A helical tyrosine, with a tryptophan one turn away, marked the centre of the site on the target, an addiction module antidote protein from Gammaproteobacteria. A short loop and an acidic helical stretch flanked this aromatic patch.

Target sequence: MTKVNAKRVNEITGDYEAWLISHLKNKKAALAHLQVALDEYQQDGDREAFMLSLRHVAIAQGGIAHLANETHLNRENLYRLLSGKGNPTLETLTTILRGMGMRIKLAVA

The binder was an antibody Fv with the starting sequence: VH: QVQLVQSGAEVKKPGASVKVSCKAFGYSFAHNFLHWVRQAPGQGLEWVGWIYPLDGDTRYAQKFQGRVTMTRDTSISTAYMELSRLRSDDTAVYYCARNRLSLGFAFYSWGQGTMVTVSS VL: DIQMTQSPSSVSASVGDRVTIACQASQYISNYLNWYQQRPGKAPQLLIYAASSLQSGVPSRFSGSGSGTDFTLTINSLQPEDFATYYCQQDFTLSLTFGGGTKLEIK

Computed backbone of the complex, before any changes:
Amino acid sequence: MTKVNAKRVNEITGDYEAWLISHLKNKKAALAHLQVALDEYQQDGDREAFMLSLRHVAIAQGGIAHLANETHLNRENLYRLLSGKGNPTLETLTTILRGMGMRIKLAVA
Amino acid sequence: QVQLVQSGAEVKKPGASVKVSCKAFGYSFAHNFLHWVRQAPGQGLEWVGWIYPLDGDTRYAQKFQGRVTMTRDTSISTAYMELSRLRSDDTAVYYCARNRLSLGFAFYSWGQGTMVTVSS
Amino acid sequence: DIQMTQSPSSVSASVGDRVTIACQASQYISNYLNWYQQRPGKAPQLLIYAASSLQSGVPSRFSGSGSGTDFTLTINSLQPEDFATYYCQQDFTLSLTFGGGTKLEIK
């Protein structure tokens, strides 16, 4: 299996994405980021944007491989899901969030 | 629906300062970058800088270092751009714009623009 | 700063034509390239982000391609409302830059 090399990812990653991932290492920042992404998804239906936000948090909070290990999810499937083209089930989404120490709460719109 | 509403047109003399405001609606102002972009009459777009409202961090284009200050008031979801020591070539329409964090610095929403005219 | 060079600076075309606009970065920017349309007297509007992703509500006759340093905006079957100026913009770095613009004139 071809694994994304951290050095190669950094070579093609822009400064903005690098800044974002560094910013999201802070758990409170990561939570706020996902909350904003979910609110925007609810307004415009852009699932790709939400899934990319989830990808950035997963990378920042230990990496996608680490998340796959924590959740017992298939690693290849998790990478594909977090590429921005995925559509996770509710079960899969909550499993991913729990693996990052987060849970879903509802608020009045 | 996201909306950015800017303050009205300004006429200034060389050497003065101008402060343009941009009030945000319909999204989390504190957790999204806000950018300023200007366009001189008949000219192209020029990025001035950004502010991250949560912590007030800023980045300015080198051309404007030392003359521009970007601030915000999160309690009223409003960003400000102040440009000092104005010159006639600062005459432009000044836009605010916001990006969506997950998708880089693409400008998804734009204000209506504020014309700043600098003339003696 | 990364320089963004657009070509041509202007182009004349007829309704129904296919128009191609080029944008070149002075260094590698992966796919960190956005396209905007600006109609006279209006604020710019996002057309394409990440080189090839079409913004919601943008007609499918618009498409973007490229990676690295060379990028293209293509308009298939040009419509009268496509008369505008088009800008590319890189967001690979935290100091953003725009191309000089391409004015599309309808014959």
């Amino acid at each position: 299996m071809t694994k994304v090399n951290a050095k190669r990812v950094n070579e093609i990653t822009g400064d903005y994405e690098a800044w974002l991932i560094s910013h999201l290492k802070n758990k409170k920042a990561a939570l706020a980021h996902l909350q904003v992404a979910l609110d925007e998804y609810q307004q415009d239906g852009d699932r790709e944007a939400f899934m990319l936000s989830l990808r950035h948090v997963a990378i920042a909070q230990g990496g996608i491989a680490h998340l796959a290990n924590e959740t017992h999810l298939n690693r290849e499937n998790l990478y594909r899901l977090l590429s921005g083209k995925g559509n996770p089930t509710l079960e899969t989404l909550t499993t991913i969030l729990r693996g990052m120490g987060m849970r879903i709460k509802l608020a009045v719109a | 629906q996201v909306q950015l509403v800017q303050s009205g047109a300004e006429v200034k003399k060389p050497g003065a300062s101008v402060k343009v405001s941009c009030k945000a609606f319909g999204y989390s102002f504190a957790h999204n970058f806000l950018h300023w972009v200007r366009q001189a009459p008949g000219q192209g777009l020029e990025w001035v800088g950004w502010i991250y409202p949560l912590d007030g961090d800023t980045r300015y284009a080198q051309k404007f270092q030392g003359r521009v200050t970007m601030t915000r008031d999160t309690s009223i979801s409003t960003a400000y751009m102040e440009l000092s020591r104005l010159r006639s070539d600062d005459t432009a329409v000044y836009y605010c714009a916001r990006n969506r964090l997950s998708l880089g610095f693409a400008f998804y929403s734009w204000g209506q623009g504020t014309m700043v005219t600098v003339s003696s | 700063d990364i320089q963004m060079t657009q070509s041509p600076s202007s182009v004349s075309a007829s309704v129904g034509d296919r128009v191609t606009i080029a944008c070149q970065a002075s260094q590698y920017i992966s796919n960190y390239l956005n396209w905007y349309q600006q109609r006279p007297g209006k604020a710019p509007q996002l057309l394409i982000y990440a080189a090839s992703s079409l913004q919601s509500g943008v007609p499918s006759r618009f498409s973007g391609s490229g990676s690295g340093t060379d990028f293209t905006l293509t308009i298939n079957s040009l419509q009268p409302e496509d008369f505008a100026t088009y800008y590319c913009q890189q967001d690979f770095t935290l100091s953003l830059t725009f191309g000089g613009g391409t004015k599309l004139e309808i014959k």

All structures and changes in binding described here were computed, and none was measured. Residues are numbered sequentially along each chain; binder residues carry the prefix VH or VL, and unprefixed residues belong to the target. Each candidate was built on and compared with the baseline, the best design up to that point.

The first candidate was VL Tyr28Val + VL Thr93Tyr, replacing residues that rested against Ile12 and Asp15, respectively. Predicted binding was essentially unchanged, and the starting design remained the baseline. The valine made no persistent contact and the new tyrosine only grazed Asp15, while VH Leu101 reached Leu20. Neither original contact appeared essential.

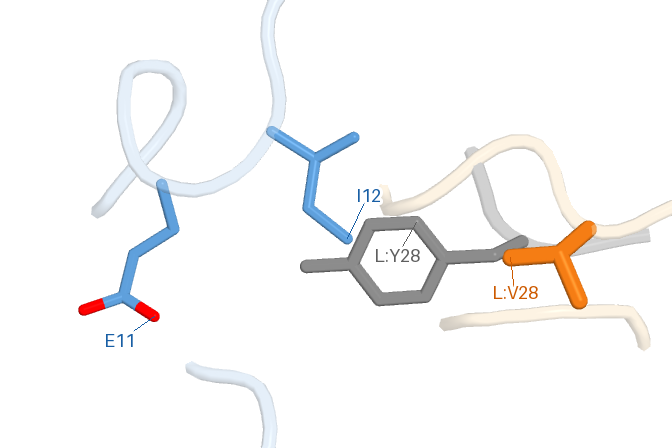
VL Tyr28Val is shown near Glu11 and Ile12, with the old side chain gray, the new one orange and target residues blue. Dashes in these pictures mark polar contacts in a single prediction; only those that persist from model to model count as bonds in the text.

VL Leu94Lys put a charge in place of a CDR-L3 leucine that touched Asp15, Tyr16 and Trp19. The candidate scored level with the baseline and was set aside. Lysine kept Asp15 and Trp19 but not Tyr16, and the pose shifted, separating VH His31 from Val36 and breaking the hydrogen bond from VL Tyr32 to Gly14. Its long aliphatic stem may have partly substituted for leucine.

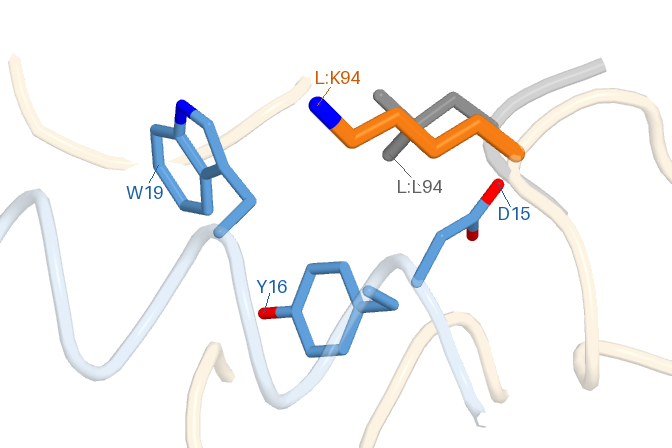
VL Leu94Lys is shown with Asp15, Tyr16 and Trp19.

In CDR-H3, VH Leu101Ser shortened a residue that lay against His33 and hydrogen-bonded to Tyr16 through its backbone. The modelled interaction held steady, and leucine was retained. Serine lost His33 but preserved the hydrogen bond, which needs no particular side chain and may explain the tolerance.

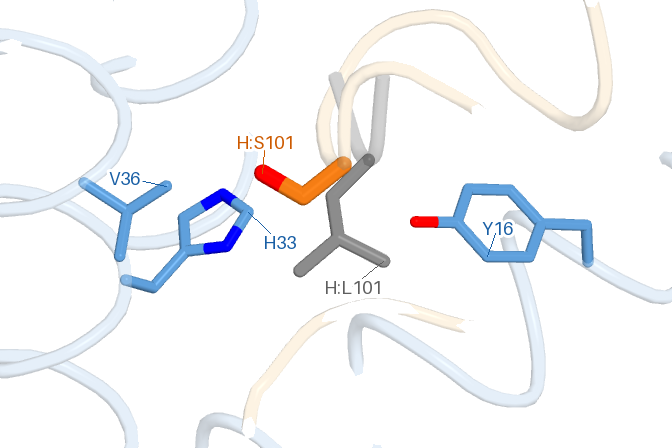
VH Leu101Ser is shown with Tyr16, His33 and Val36.

The neighbouring swap, VH Ser102His, replaced a serine that touched and hydrogen-bonded to Ser53. There was neither a predicted gain nor a loss, so the baseline stood. Histidine settled against Ala49 instead, possibly trading one modest contact for another.

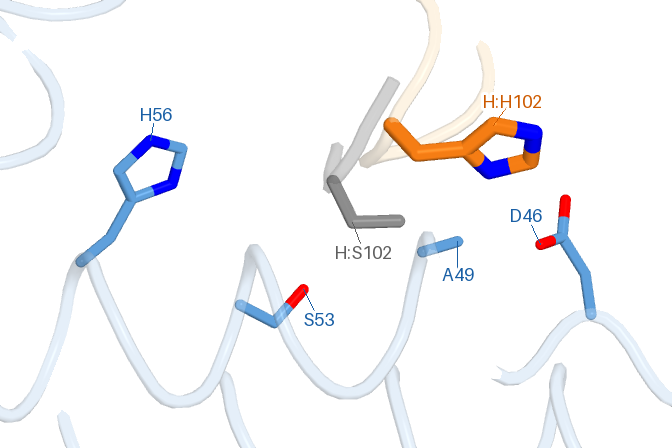
VH Ser102His is shown among Asp46, Ala49, Ser53 and His56.

VH Phe105Pro + VL Leu94Phe altered residues that both contacted Tyr16, with the leucine also meeting Asp15 and Trp19. This candidate was predicted to bind more tightly and became the baseline. Proline still touched Tyr16, while VL Phe94 kept the leucine's partners and added a backbone hydrogen bond to Asp15. VL Phe92 also reached Ile12. An aromatic ring at VL 94 plausibly fitted the aromatic patch better, although the gain could not be assigned to either swap alone.

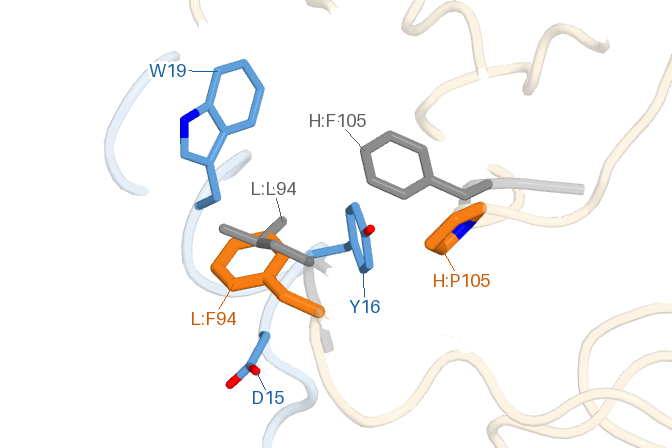
VH Phe105Pro + VL Leu94Phe is shown around Asp15, Tyr16 and Trp19.

In VH Arg100Glu + VH Ser102Ala, the outgoing arginine had formed salt bridges with Glu40 and Asp44, and the serine had hydrogen-bonded to Ser53 and the Ala49 backbone. A large predicted loss followed, and the pair was dropped. No reliable pose emerged from which to read contacts. Repulsion between the new glutamate and the acidic stretch was the likeliest cause, since VH 102 had tolerated an earlier swap, but the charge reversal was not tested alone.

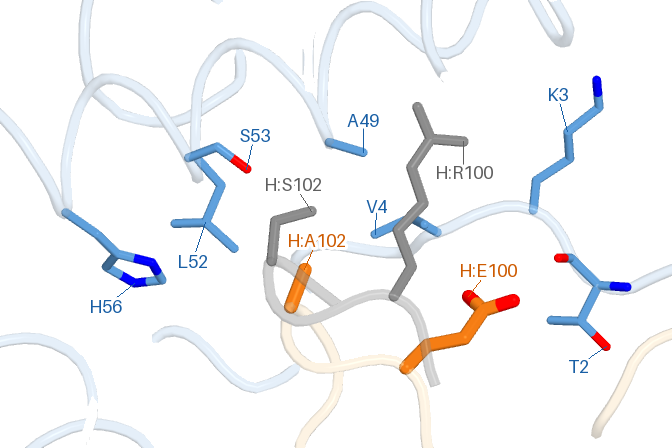
VH Arg100Glu + VH Ser102Ala is shown with target residues including Ala49, Leu52, Ser53 and His56.

VL Tyr28Trp enlarged the CDR-L1 ring that leaned on Ile12. By the score it was equivalent to the baseline, which was kept. Tryptophan met the same residue, and together with the earlier valine this suggested a permissive position.

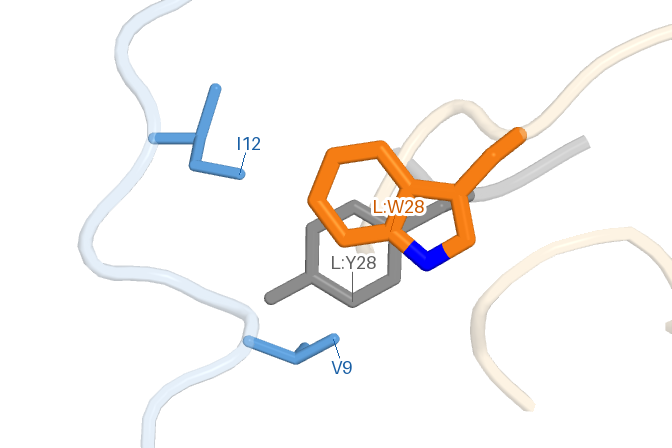
VL Tyr28Trp is shown beside Val9 and Ile12.

VL Phe94Ala removed the ring from a residue that contacted Asp15, Tyr16 and Trp19 and made a backbone hydrogen bond to Asp15. The candidate was predicted to bind more weakly, so phenylalanine stayed. The complex could not be modelled with confidence, but a methyl group was probably too small for a surface that leucine, lysine and phenylalanine had all reached.

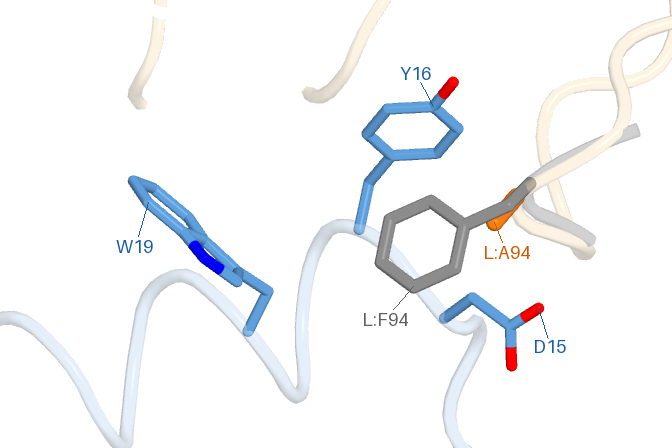
VL Phe94Ala is laid onto the earlier design's pose, with Asp15, Tyr16 and Trp19.

VL Tyr32Asn + VL Phe92His changed residues facing the target's loop. The tyrosine had lain against Gly14 and hydrogen-bonded to its backbone and to Glu17; the phenylalanine had covered Ile12 and Gly14 and shared a main-chain hydrogen bond with Asp15. Predicted binding stayed about the same, and neither swap was adopted. Asparagine only brushed Gly14, whereas histidine retained Gly14 and the Asp15 bond. The histidine ring may have stood in for phenylalanine, but the contacts did not explain why losing the tyrosine's hydrogen bonds cost so little.

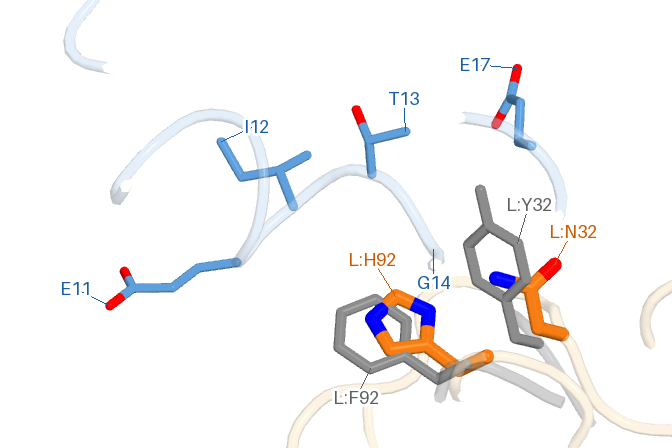
VL Tyr32Asn + VL Phe92His is shown with Glu11, Ile12, Thr13, Gly14 and Glu17.

In CDR-H2, VH Tyr52Trp replaced a tyrosine that sat against Trp19 and His23 and hydrogen-bonded to the latter. The modelled interaction got stronger, and the swap was carried forward. Tryptophan touched both residues without the hydrogen bond, and VH His31 picked up Ala32. The broader indole surface probably suited these rings better than a phenol did.

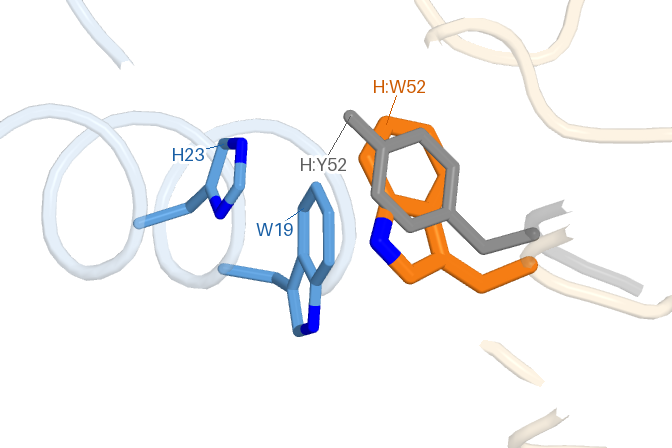
VH Tyr52Trp is shown against Trp19 and His23.

VH Tyr108His changed a CDR-H3 residue that had no persistent contact with the target. It was superior by the score and became the baseline. Histidine likewise made no lasting contact, and VH His31 let go of Ala32, so the contacts did not account for the gain. An indirect effect on loop shape was possible.

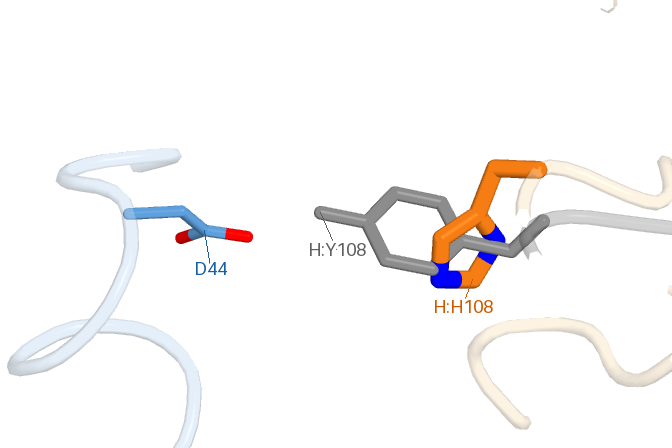
VH Tyr108His is shown with Asp44.

VH Trp52Tyr returned tyrosine to the position where tryptophan met Trp19 and His23. This candidate was predicted to bind much more weakly, and tryptophan was retained. The His23 hydrogen bond reappeared, but VH His35 and VH Trp50, which engaged Tyr16 in the baseline, lost hold of it, and Tyr16 bonded to the VH Leu101 backbone instead. The result supported the inference that ring area mattered more here than a hydroxyl.

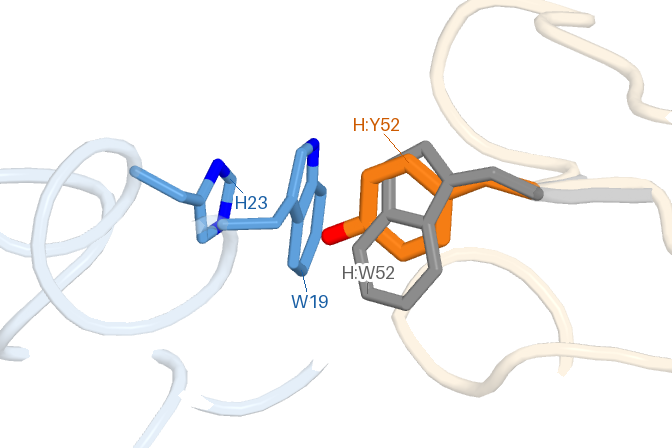
VH Trp52Tyr is shown against Trp19 and His23.

VL Phe92Leu substituted a branched side chain for the ring over Ile12 and Gly14, at a residue whose backbone bonded to that of Asp15. The predicted loss was large, leaving the baseline in place. Leucine kept Ile12 and the backbone bond but lost Gly14. Elsewhere, VH Ser28 left Val36, and Tyr16 lost VH His35 and exchanged its hydrogen bond to VH Trp50 for bonds to VH Asn99 and VH Leu101. Glycine leaves the main chain exposed, and a flat ring, whether phenylalanine or histidine, may have covered it better.

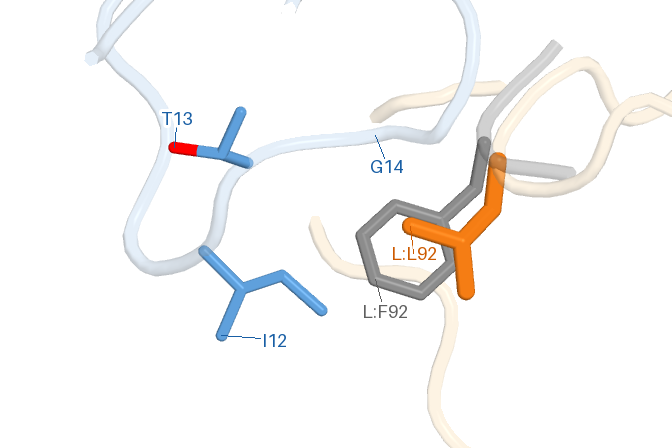
VL Phe92Leu is shown over Ile12, Thr13 and Gly14.

VL Tyr32Thr shortened the side chain that hydrogen-bonded to Glu17 and the Gly14 backbone. The modelled interaction became far weaker, and the swap was discarded. Threonine had no stable contact with the target, VL Phe92 picked up Thr13, and Tyr16 switched from VH His35 and VH Trp50 to VH Asn99 and VH Leu101. Insufficient reach may have contributed, but the similarly short asparagine had been tolerated alongside VL His92 on an earlier baseline, so any need for tyrosine seemed to depend on context.

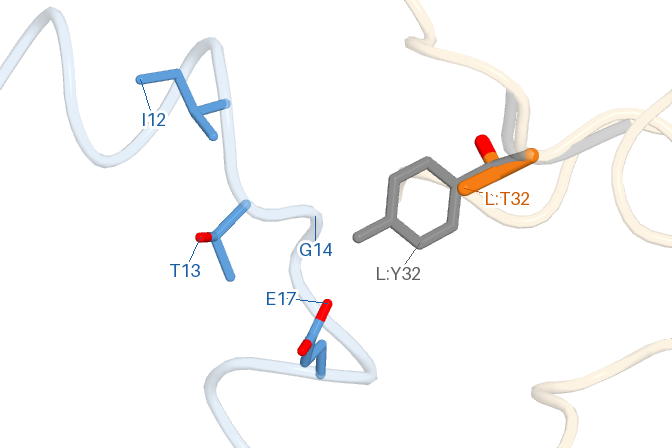
VL Tyr32Thr is shown with Ile12, Thr13, Gly14 and Glu17.

VL Tyr32His placed a smaller polar ring where the same tyrosine bridged Gly14 and Glu17. It was far inferior by the score, and tyrosine stayed. Histidine held neither partner, and Tyr16 changed partners as it had with threonine. In this baseline a ring alone appeared insufficient, perhaps because the hydrogen bonds required tyrosine's length and hydroxyl.

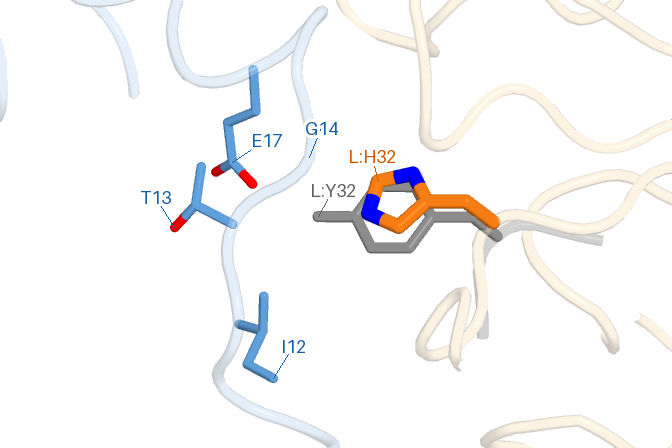
VL Tyr32His is shown with Ile12, Thr13, Gly14 and Glu17.

VH Trp52Phe + VH Pro105Phe replaced the tryptophan against Trp19 and His23 and the proline against Tyr16. Binding was predicted to be much weaker, and neither swap was kept. Both phenylalanines retained those partners, and contacts formed from VH His31 to Ala32, VH Leu101 to Tyr16 and VH Ser102 to His33. However, VH Ser28 left Val36, and Tyr16 lost VH His35 and its hydrogen bond to VH Trp50. A smaller ring at VH 52 was a plausible cause, given the tyrosine result, though the swaps were not separated.

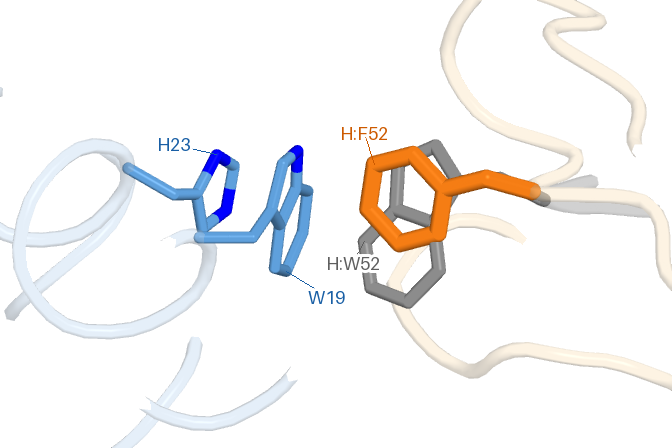
VH Trp52Phe is shown against Trp19 and His23.

VH His31Phe + VL Phe92Leu changed a CDR-H1 histidine touching Val36 and the phenylalanine covering Ile12 and Gly14. The pair gave a large predicted loss and was not adopted. VH Phe31 reached Ala32 as well as Val36, but VL Leu92 kept only its backbone bond to Asp15. The contacts of Tyr16 and VH Ser28 changed as they had with VL Phe92Leu alone. That swap could have accounted for the loss, leaving the effect of VH Phe31 unresolved.

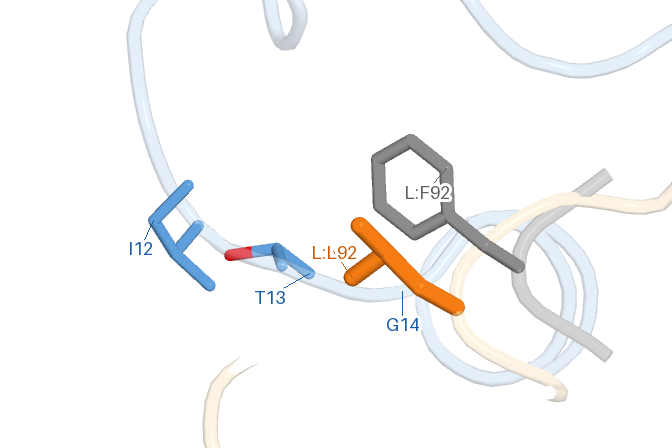
VL Phe92Leu in this paired candidate is shown with Ile12, Thr13 and Gly14.

The best design overall carried VH Tyr52Trp + VH Phe105Pro + VH Tyr108His + VL Leu94Phe. It was predicted to bind far more tightly than the starting design, with a confidently modelled interface.

Final sequence: VH: QVQLVQSGAEVKKPGASVKVSCKAFGYSFAHNFLHWVRQAPGQGLEWVGWIWPLDGDTRYAQKFQGRVTMTRDTSISTAYMELSRLRSDDTAVYYCARNRLSLGPAFHSWGQGTMVTVSS VL: DIQMTQSPSSVSASVGDRVTIACQASQYISNYLNWYQQRPGKAPQLLIYAASSLQSGVPSRFSGSGSGTDFTLTINSLQPEDFATYYCQQDFTFSLTFGGGTKLEIK

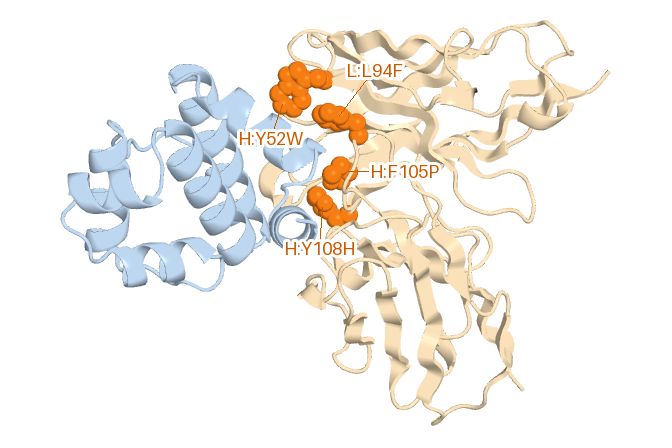
The whole final complex is shown with the target pale blue, the binder pale orange and the side chains that differ from the start as orange spheres.

Taken together, the predictions favored a binder that enclosed the target's aromatic patch, with tryptophan at VH 52 against Trp19 and His23 and a bulky residue at VL 94 across Asp15, Tyr16 and Trp19. The preferred combination paired VL Phe94 with VH Pro105, while VH Phe33, VH His35, VH Trp50 and VL Leu96 completed the surroundings of Tyr16. Along the target's loop, the predictions favored a flat ring at VL 92 over Gly14 and, at least in the best design, tyrosine at VL 32 bonding to Gly14 and Glu17. The acidic stretch was matched by positive charge, with VH Arg98 meeting Glu40 and VH Arg100 meeting Glu40, Asp44 and Asp46. Histidine was preferred to tyrosine at VH 108 for no evident structural reason, and VL 28, VL 93, VH 101 and VH 102 tolerated some variation. The changes to avoid, by these predictions, were smaller rings at VH 52, alanine at VL 94, leucine at VL 92, threonine or histidine at VL 32, and probably an acidic residue at VH 100.